Q: The target is bacterial translation initiation factor IF-1. Where does the nanobody sit on it?

Target sequence: MQDSDVPANGTTNNTGSSKDFLEAEGEIVELLPAATFRVRLQNGHEILGHLSGRMRMHRIRLLPGDKVKVQMTPYDLTKGRIIYRF

Starting nanobody: EVQLQASGGGLVQAGGSLRLSCAASGRITDRSTFAWFRQAPGKEREFVTAIVWIGGITSYTDSVKGRFTISRDNAKNTVYLEMNSLKPEDTAVYYCATLPRPPPPGFRQPEYWDYWGQGTQVTVSS

Folding the sequences together gives this model.
């Protein structure tokens, strides 16, 4: 039983609101080192995206022009996790 | 300083669709965030969805993902909620709300929102 771990802002079982997730759709503009990507959202805004663990596990490769969905938190809206390729 | 007018509610059969509108008057900036909340009889007002004006960044409560879509029209200063595959459980008064800034952590709580519109009733019959 692992209920003694209580991170300040981490994921816990059955706590559906420990993080407030946000999502955006965007387009890959540039491939960067360490499987990171520059992603353009609406209104010309760009963020730094990285592949989700699921996408890395499935060996998803992204190219400029690919349409993606990114997940972000309110703590930093300039960075996101790429969670889906359309 | 910001006034919000929600409209588009009504009576619809389960499985049906409605489109709500939230027209904003006053100063809206690229950093503004809009949300829809809803309140069923006897329940607390609950978060449904939000959109950050800049970047089109959104959030949805789990029970509406895949069925509801929030969008904005920059030229009309209007936010829309497209509701599809409606269920009786979606019956509520729907409110739009806004913040003059990006959403803070905890933004799904109603007390973090500065400006509220009057509600529009959505009733979904079985």

A: Its CDR2 and CDR3 loops cover the target's strand around Leu22 and Glu23, along with nearby stretches around Leu41 and Pro74. Effects on binding are inferred from computed structures and their interfaces, and nothing is measured. Numbering runs sequentially along each chain, without an antibody scheme.

Q: The starting design is the incumbent, the best so far. What does the binder replacement Phe107His do?

A: Phe107, in CDR3, rests against the target's Asp20, Leu22 and Pro74. Computed binding goes down sharply, and no reliable pose emerges. Histidine is probably too polar for this largely hydrophobic patch.

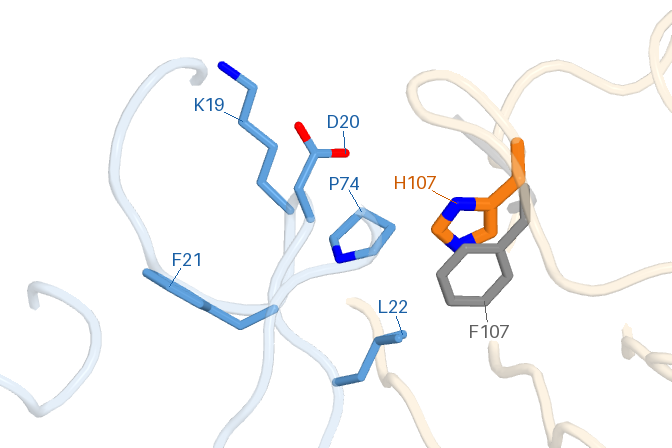
Phe107His is shown with the old side chain gray, the new one orange, and target residues including Asp20, Leu22 and Pro74 blue. In every panel, a dashed line is a polar contact in that particular model; the text follows the consensus of the predictions, so the two can differ.

Q: What about Gly55Val/Thr58Met, in CDR2?

A: Gly55 grazes the target around Gln42 and Asn43, while Thr58 hydrogen-bonds to the backbone of target Glu23. The variant is far less likely to bind, by the model. Without a dependable pose, neither replacement can be singled out.

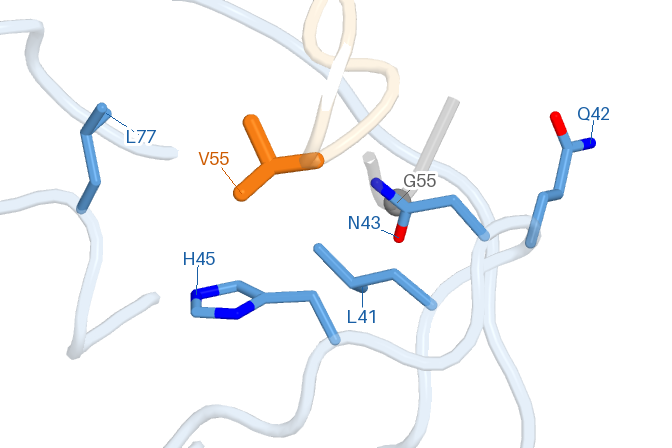
Gly55Val appears beside target Leu41, Gln42, Asn43 and His45.

Q: And Pro103Val/Phe107Val, in CDR3?

A: Both original residues lie against target Leu22, with Phe107 also meeting Asp20 and Pro74. Computed binding goes far down, leaving the pose uncertain. Valine is hydrophobic, but may supply neither proline's rigidity nor phenylalanine's reach.

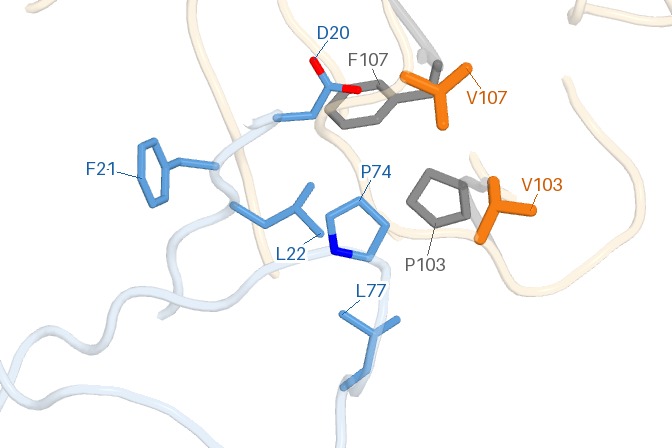
Pro103Val/Phe107Val is laid onto the incumbent's pose near target Asp20, Leu22 and Pro74.

Q: How does Pro103Glu fare alone?

A: This swaps out the ring touching target Leu22, and the model makes binding much less likely. No convincing complex forms. A charge beside leucine, a looser loop, or both could be responsible.

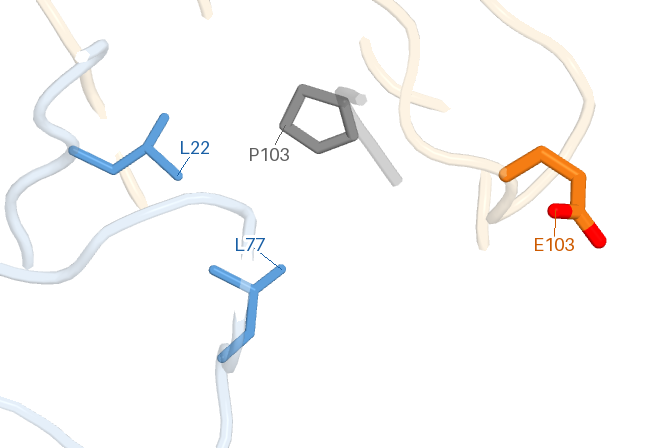
Pro103Glu is overlaid on the incumbent's pose beside target Leu22 and Leu77.

Q: What happens with Ser59Glu/Gly106Ala?

A: Ser59, in CDR2, hydrogen-bonds to the backbone of target Phe21 and touches Leu22. In CDR3, Gly106's backbone bonds to target Asp20. Computed binding drops steeply, with no trustworthy pose. Either position may lack room for a larger residue.

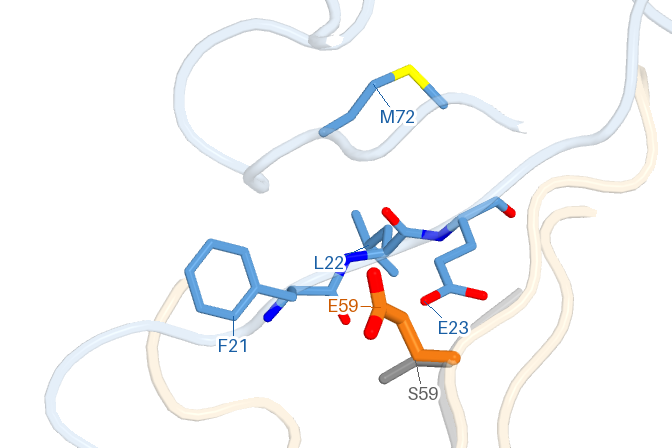
Ser59Glu is placed on the incumbent's pose near target Phe21, Leu22 and Glu23.

Q: The next step is Gly55Leu/Pro105Ala. What follows?

A: Gly55 only skims the target, whereas Pro105 in CDR3 leans on target Pro74 and Tyr75. By the model, this design is less likely to bind. Its placement is unresolved, so leucine's bulk and alanine's smaller surface both remain possible causes.

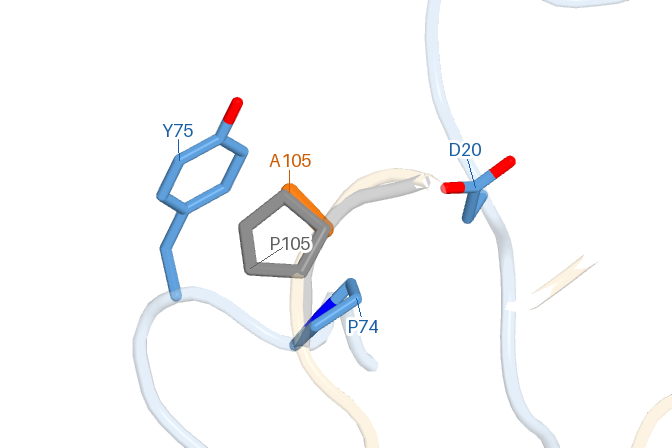
Pro105Ala is superimposed on the incumbent's pose by target Asp20, Pro74 and Tyr75.

Q: What does Gly55Asp do by itself?

A: It replaces the same glycine near target Gln42 and Asn43. Computed binding is about unchanged, and the incumbent stays. Asp55 gains a hydrogen bond to Asn43, perhaps offset by the cost of stripping water from its charge.

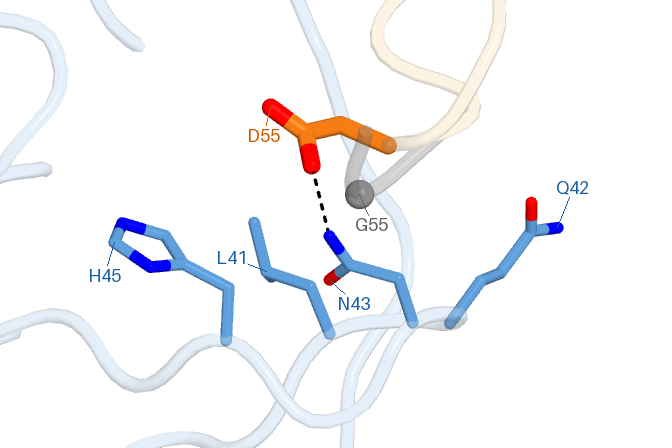
Gly55Asp is drawn with target Leu41, Gln42, Asn43 and His45.

Q: And Ser59Pro/Gly106Asn?

A: These positions hydrogen-bond to target Phe21 and Asp20, respectively. Binding becomes far less likely in the model, which finds no firm pose. Proline removes serine's hydroxyl and constrains the backbone, while asparagine might crowd CDR3.

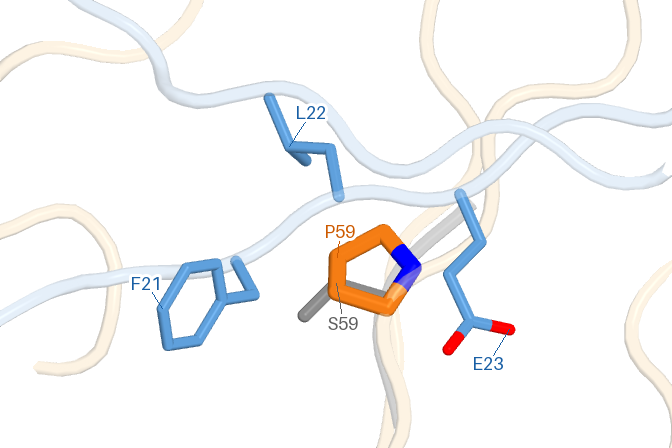
Ser59Pro is laid over the incumbent's pose beside target Phe21, Leu22 and Glu23.

Q: What comes of Gly56Pro/Ser59Arg?

A: Gly56, in CDR2, brushes target Glu23 and Gln42, and Ser59 bonds to target Phe21. Computed binding goes down heavily, and the pose is unclear. Proline may distort the turn, or arginine may not fit where serine does.

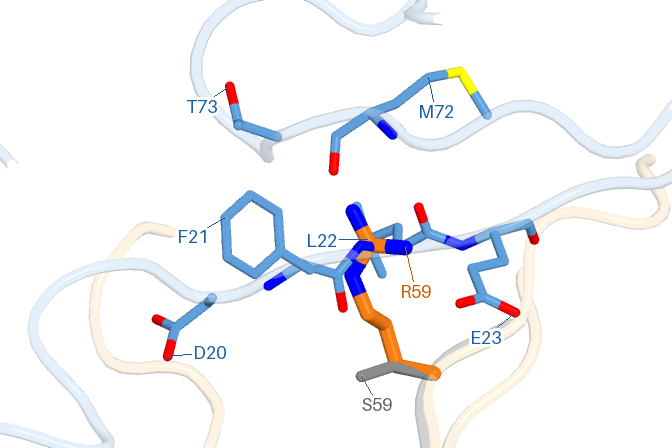
Ser59Arg is set on the incumbent's pose among target Phe21, Leu22, Glu23 and Met72.

Q: How about Arg31Asn/Thr58Tyr?

A: Arg31, in CDR1, has no consistent target contact, and Thr58 bonds to the backbone of target Glu23. This variant is more likely to bind, by the model, and becomes the incumbent with both replacements. Tyr58 keeps the backbone-to-backbone bond, lies against Glu23 and hydrogen-bonds to target Glu25. Asn31 remains unengaged, so tyrosine's reach along the strand seems the likelier cause.

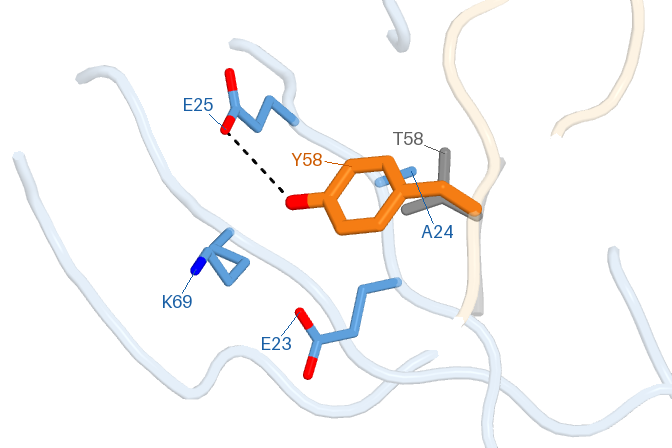
Thr58Tyr is shown with target Glu23, Ala24, Glu25 and Lys69.

Q: From there, what does Tyr58Glu/Arg108His do?

A: Tyr58 engages target Glu23 and Glu25, while Arg108 in CDR3 touches target Lys19 and bonds to its backbone. Computed binding goes down. Glu58 retains only the backbone pairing, and His108 just grazes target Asp20. Either loss could matter, as could repulsion from the target's glutamates.

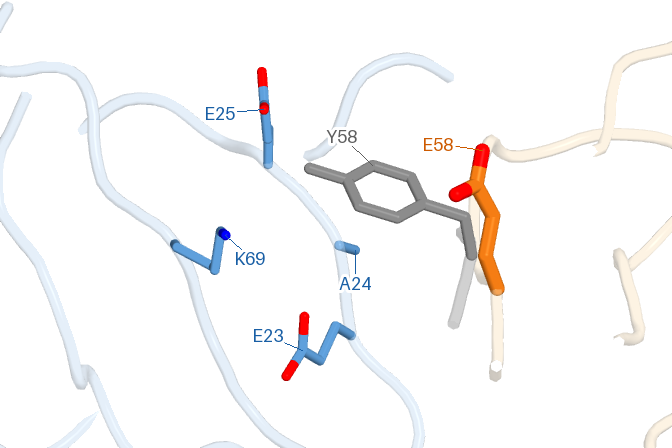
Tyr58Glu appears alongside target Glu23, Glu25 and Lys69.

Q: And Ile54Phe/Tyr58Phe?

A: In this incumbent, CDR2's Ile54 hardly reaches target Asn43, and Tyr58 spans target Glu23 and Glu25. The model rates the variant less likely to bind. Phe54 stays equally marginal, and Phe58 keeps the Glu23 contacts without bonding to Glu25. That suggests the hydroxyl matters, though this step does not isolate it.

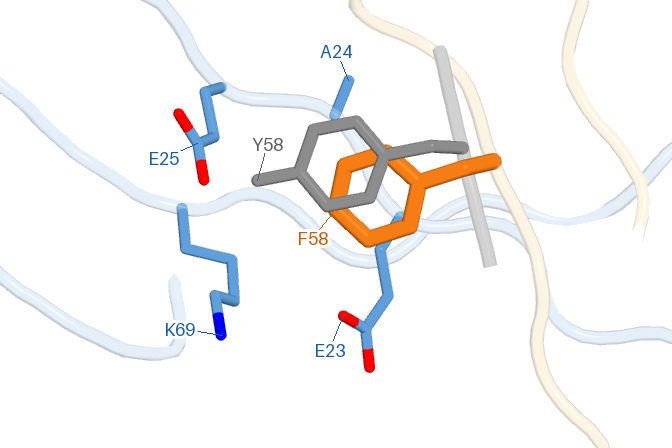
Tyr58Phe is drawn beside target Glu23, Ala24 and Glu25.

Q: What about Tyr58Trp/Gly106Asn?

A: Tyr58 bonds to target Glu23 and Glu25, and Gly106 to target Asp20. Computed binding falls. Trp58 keeps the backbone pairing and covers Glu23 through Glu25, but lacks the Glu25 hydrogen bond. Asn106 makes no lasting contact, and binder Pro105 comes away from target Pro74, so either loop may account for the decline.

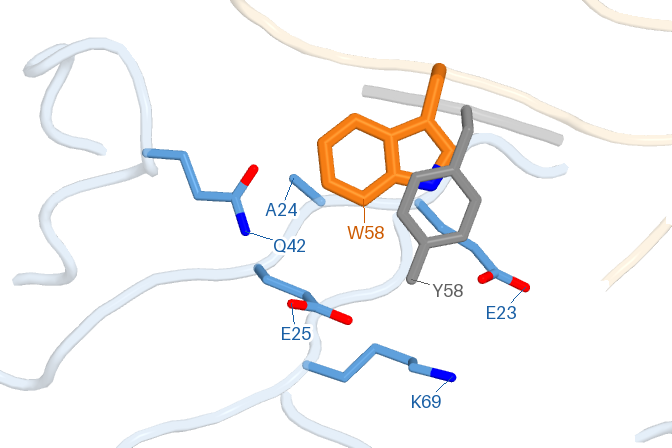
Tyr58Trp is pictured with target Glu23, Ala24, Glu25 and Gln42.

Q: What does Tyr58Thr show?

A: It trades the ring contacting target Glu23 and Glu25 for the original threonine, keeping Asn31. By the model, binding is less likely. Thr58 bonds to Glu23's backbone but lacks the ring's packing and the Glu25 bond, which supports crediting tyrosine for the earlier gain.

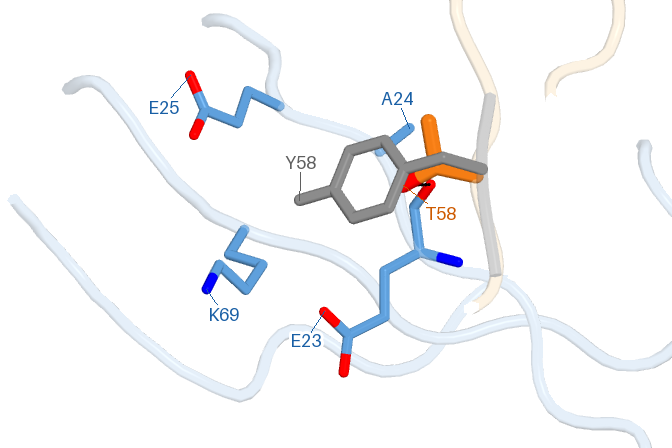
Tyr58Thr is shown near target Glu23, Ala24 and Glu25.

Q: How does Pro105Phe fare?

A: Pro105 sits against target Pro74 and Tyr75. Computed binding goes up, and Phe105 joins the incumbent. It keeps those contacts and adds target Asp20 and Thr73, probably because its broad ring spans more surface. CDR2 gains too: Ile54 meets target His45, Ile57 meets target Ala24, and Gly55 pairs backbones with target Gln42.

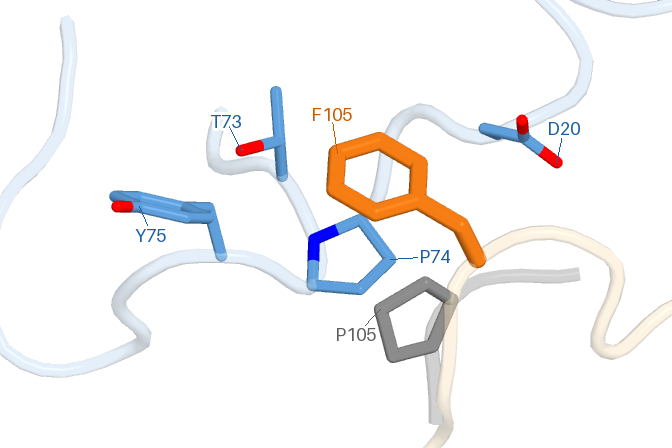
Pro105Phe appears with target Asp20, Thr73, Pro74 and Tyr75.

Q: And Trp53Leu/Gly56Asp, in CDR2?

A: Trp53 lightly brushes target Asn43, as Gly56 does target Glu23 and Gln42. The design is more likely to bind, by the model, and both replacements are kept. Leu53 remains peripheral, while Asp56 settles against Gln42. Binder Gly55 and Arg72 lose their hydrogen bonds to Gln42, however, so the contacts do not clearly explain the gain, and neither replacement can take sole credit.

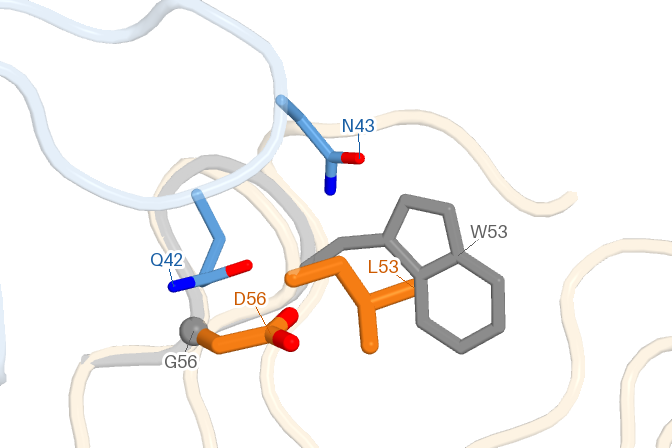
Trp53Leu/Gly56Asp is drawn beside target Gln42 and Asn43.

Q: Which design is best overall?

A: The one carrying Arg31Asn/Trp53Leu/Gly56Asp/Thr58Tyr/Pro105Phe. By the model, it is far more likely to bind than the start, and its interface is confidently predicted.

Final sequence: EVQLQASGGGLVQAGGSLRLSCAASGRITDNSTFAWFRQAPGKEREFVTAIVLIGDIYSYTDSVKGRFTISRDNAKNTVYLEMNSLKPEDTAVYYCATLPRPPPFGFRQPEYWDYWGQGTQVTVSS

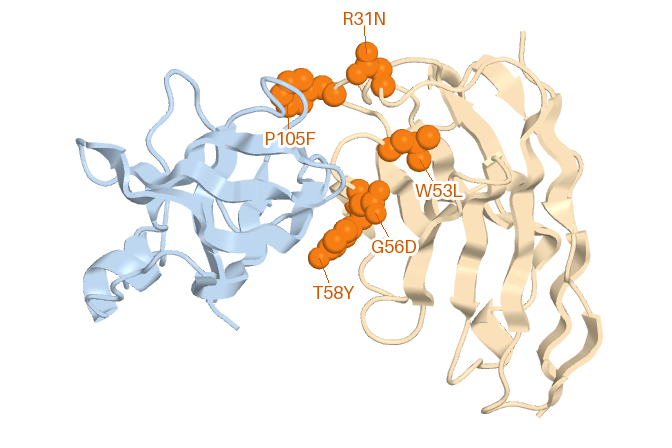
The whole final complex shows the target pale blue, the binder pale orange, and side chains differing from the start as orange spheres.

Q: What does this target want from a binder?

A: The predictions favor a CDR2 that pairs backbones with target Glu23. Tyrosine suits binder position 58, apparently because it combines ring packing with a hydrogen bond to target Glu25. Beside it, small, polar Ser59 bonds to the backbone of target Phe21. Ile57, never varied, covers the target's hydrophobic Leu22, Ala24, Leu41, Met72 and Leu77. Binder position 55 tolerates aspartate, and Leu53 with Asp56 is favored as a pair.

In CDR3, the predictions favor Pro103 against target Leu22 and phenylalanines at 105 and 107 around target Pro74. Gly106 and Arg108 supply hydrogen bonds to target Asp20 and Lys19, respectively.

They argue against histidine at binder position 107, glutamate at 103, and giving up tyrosine at 58. Replacing Ser59 or Gly106 also looks risky, although that evidence comes only from paired replacements.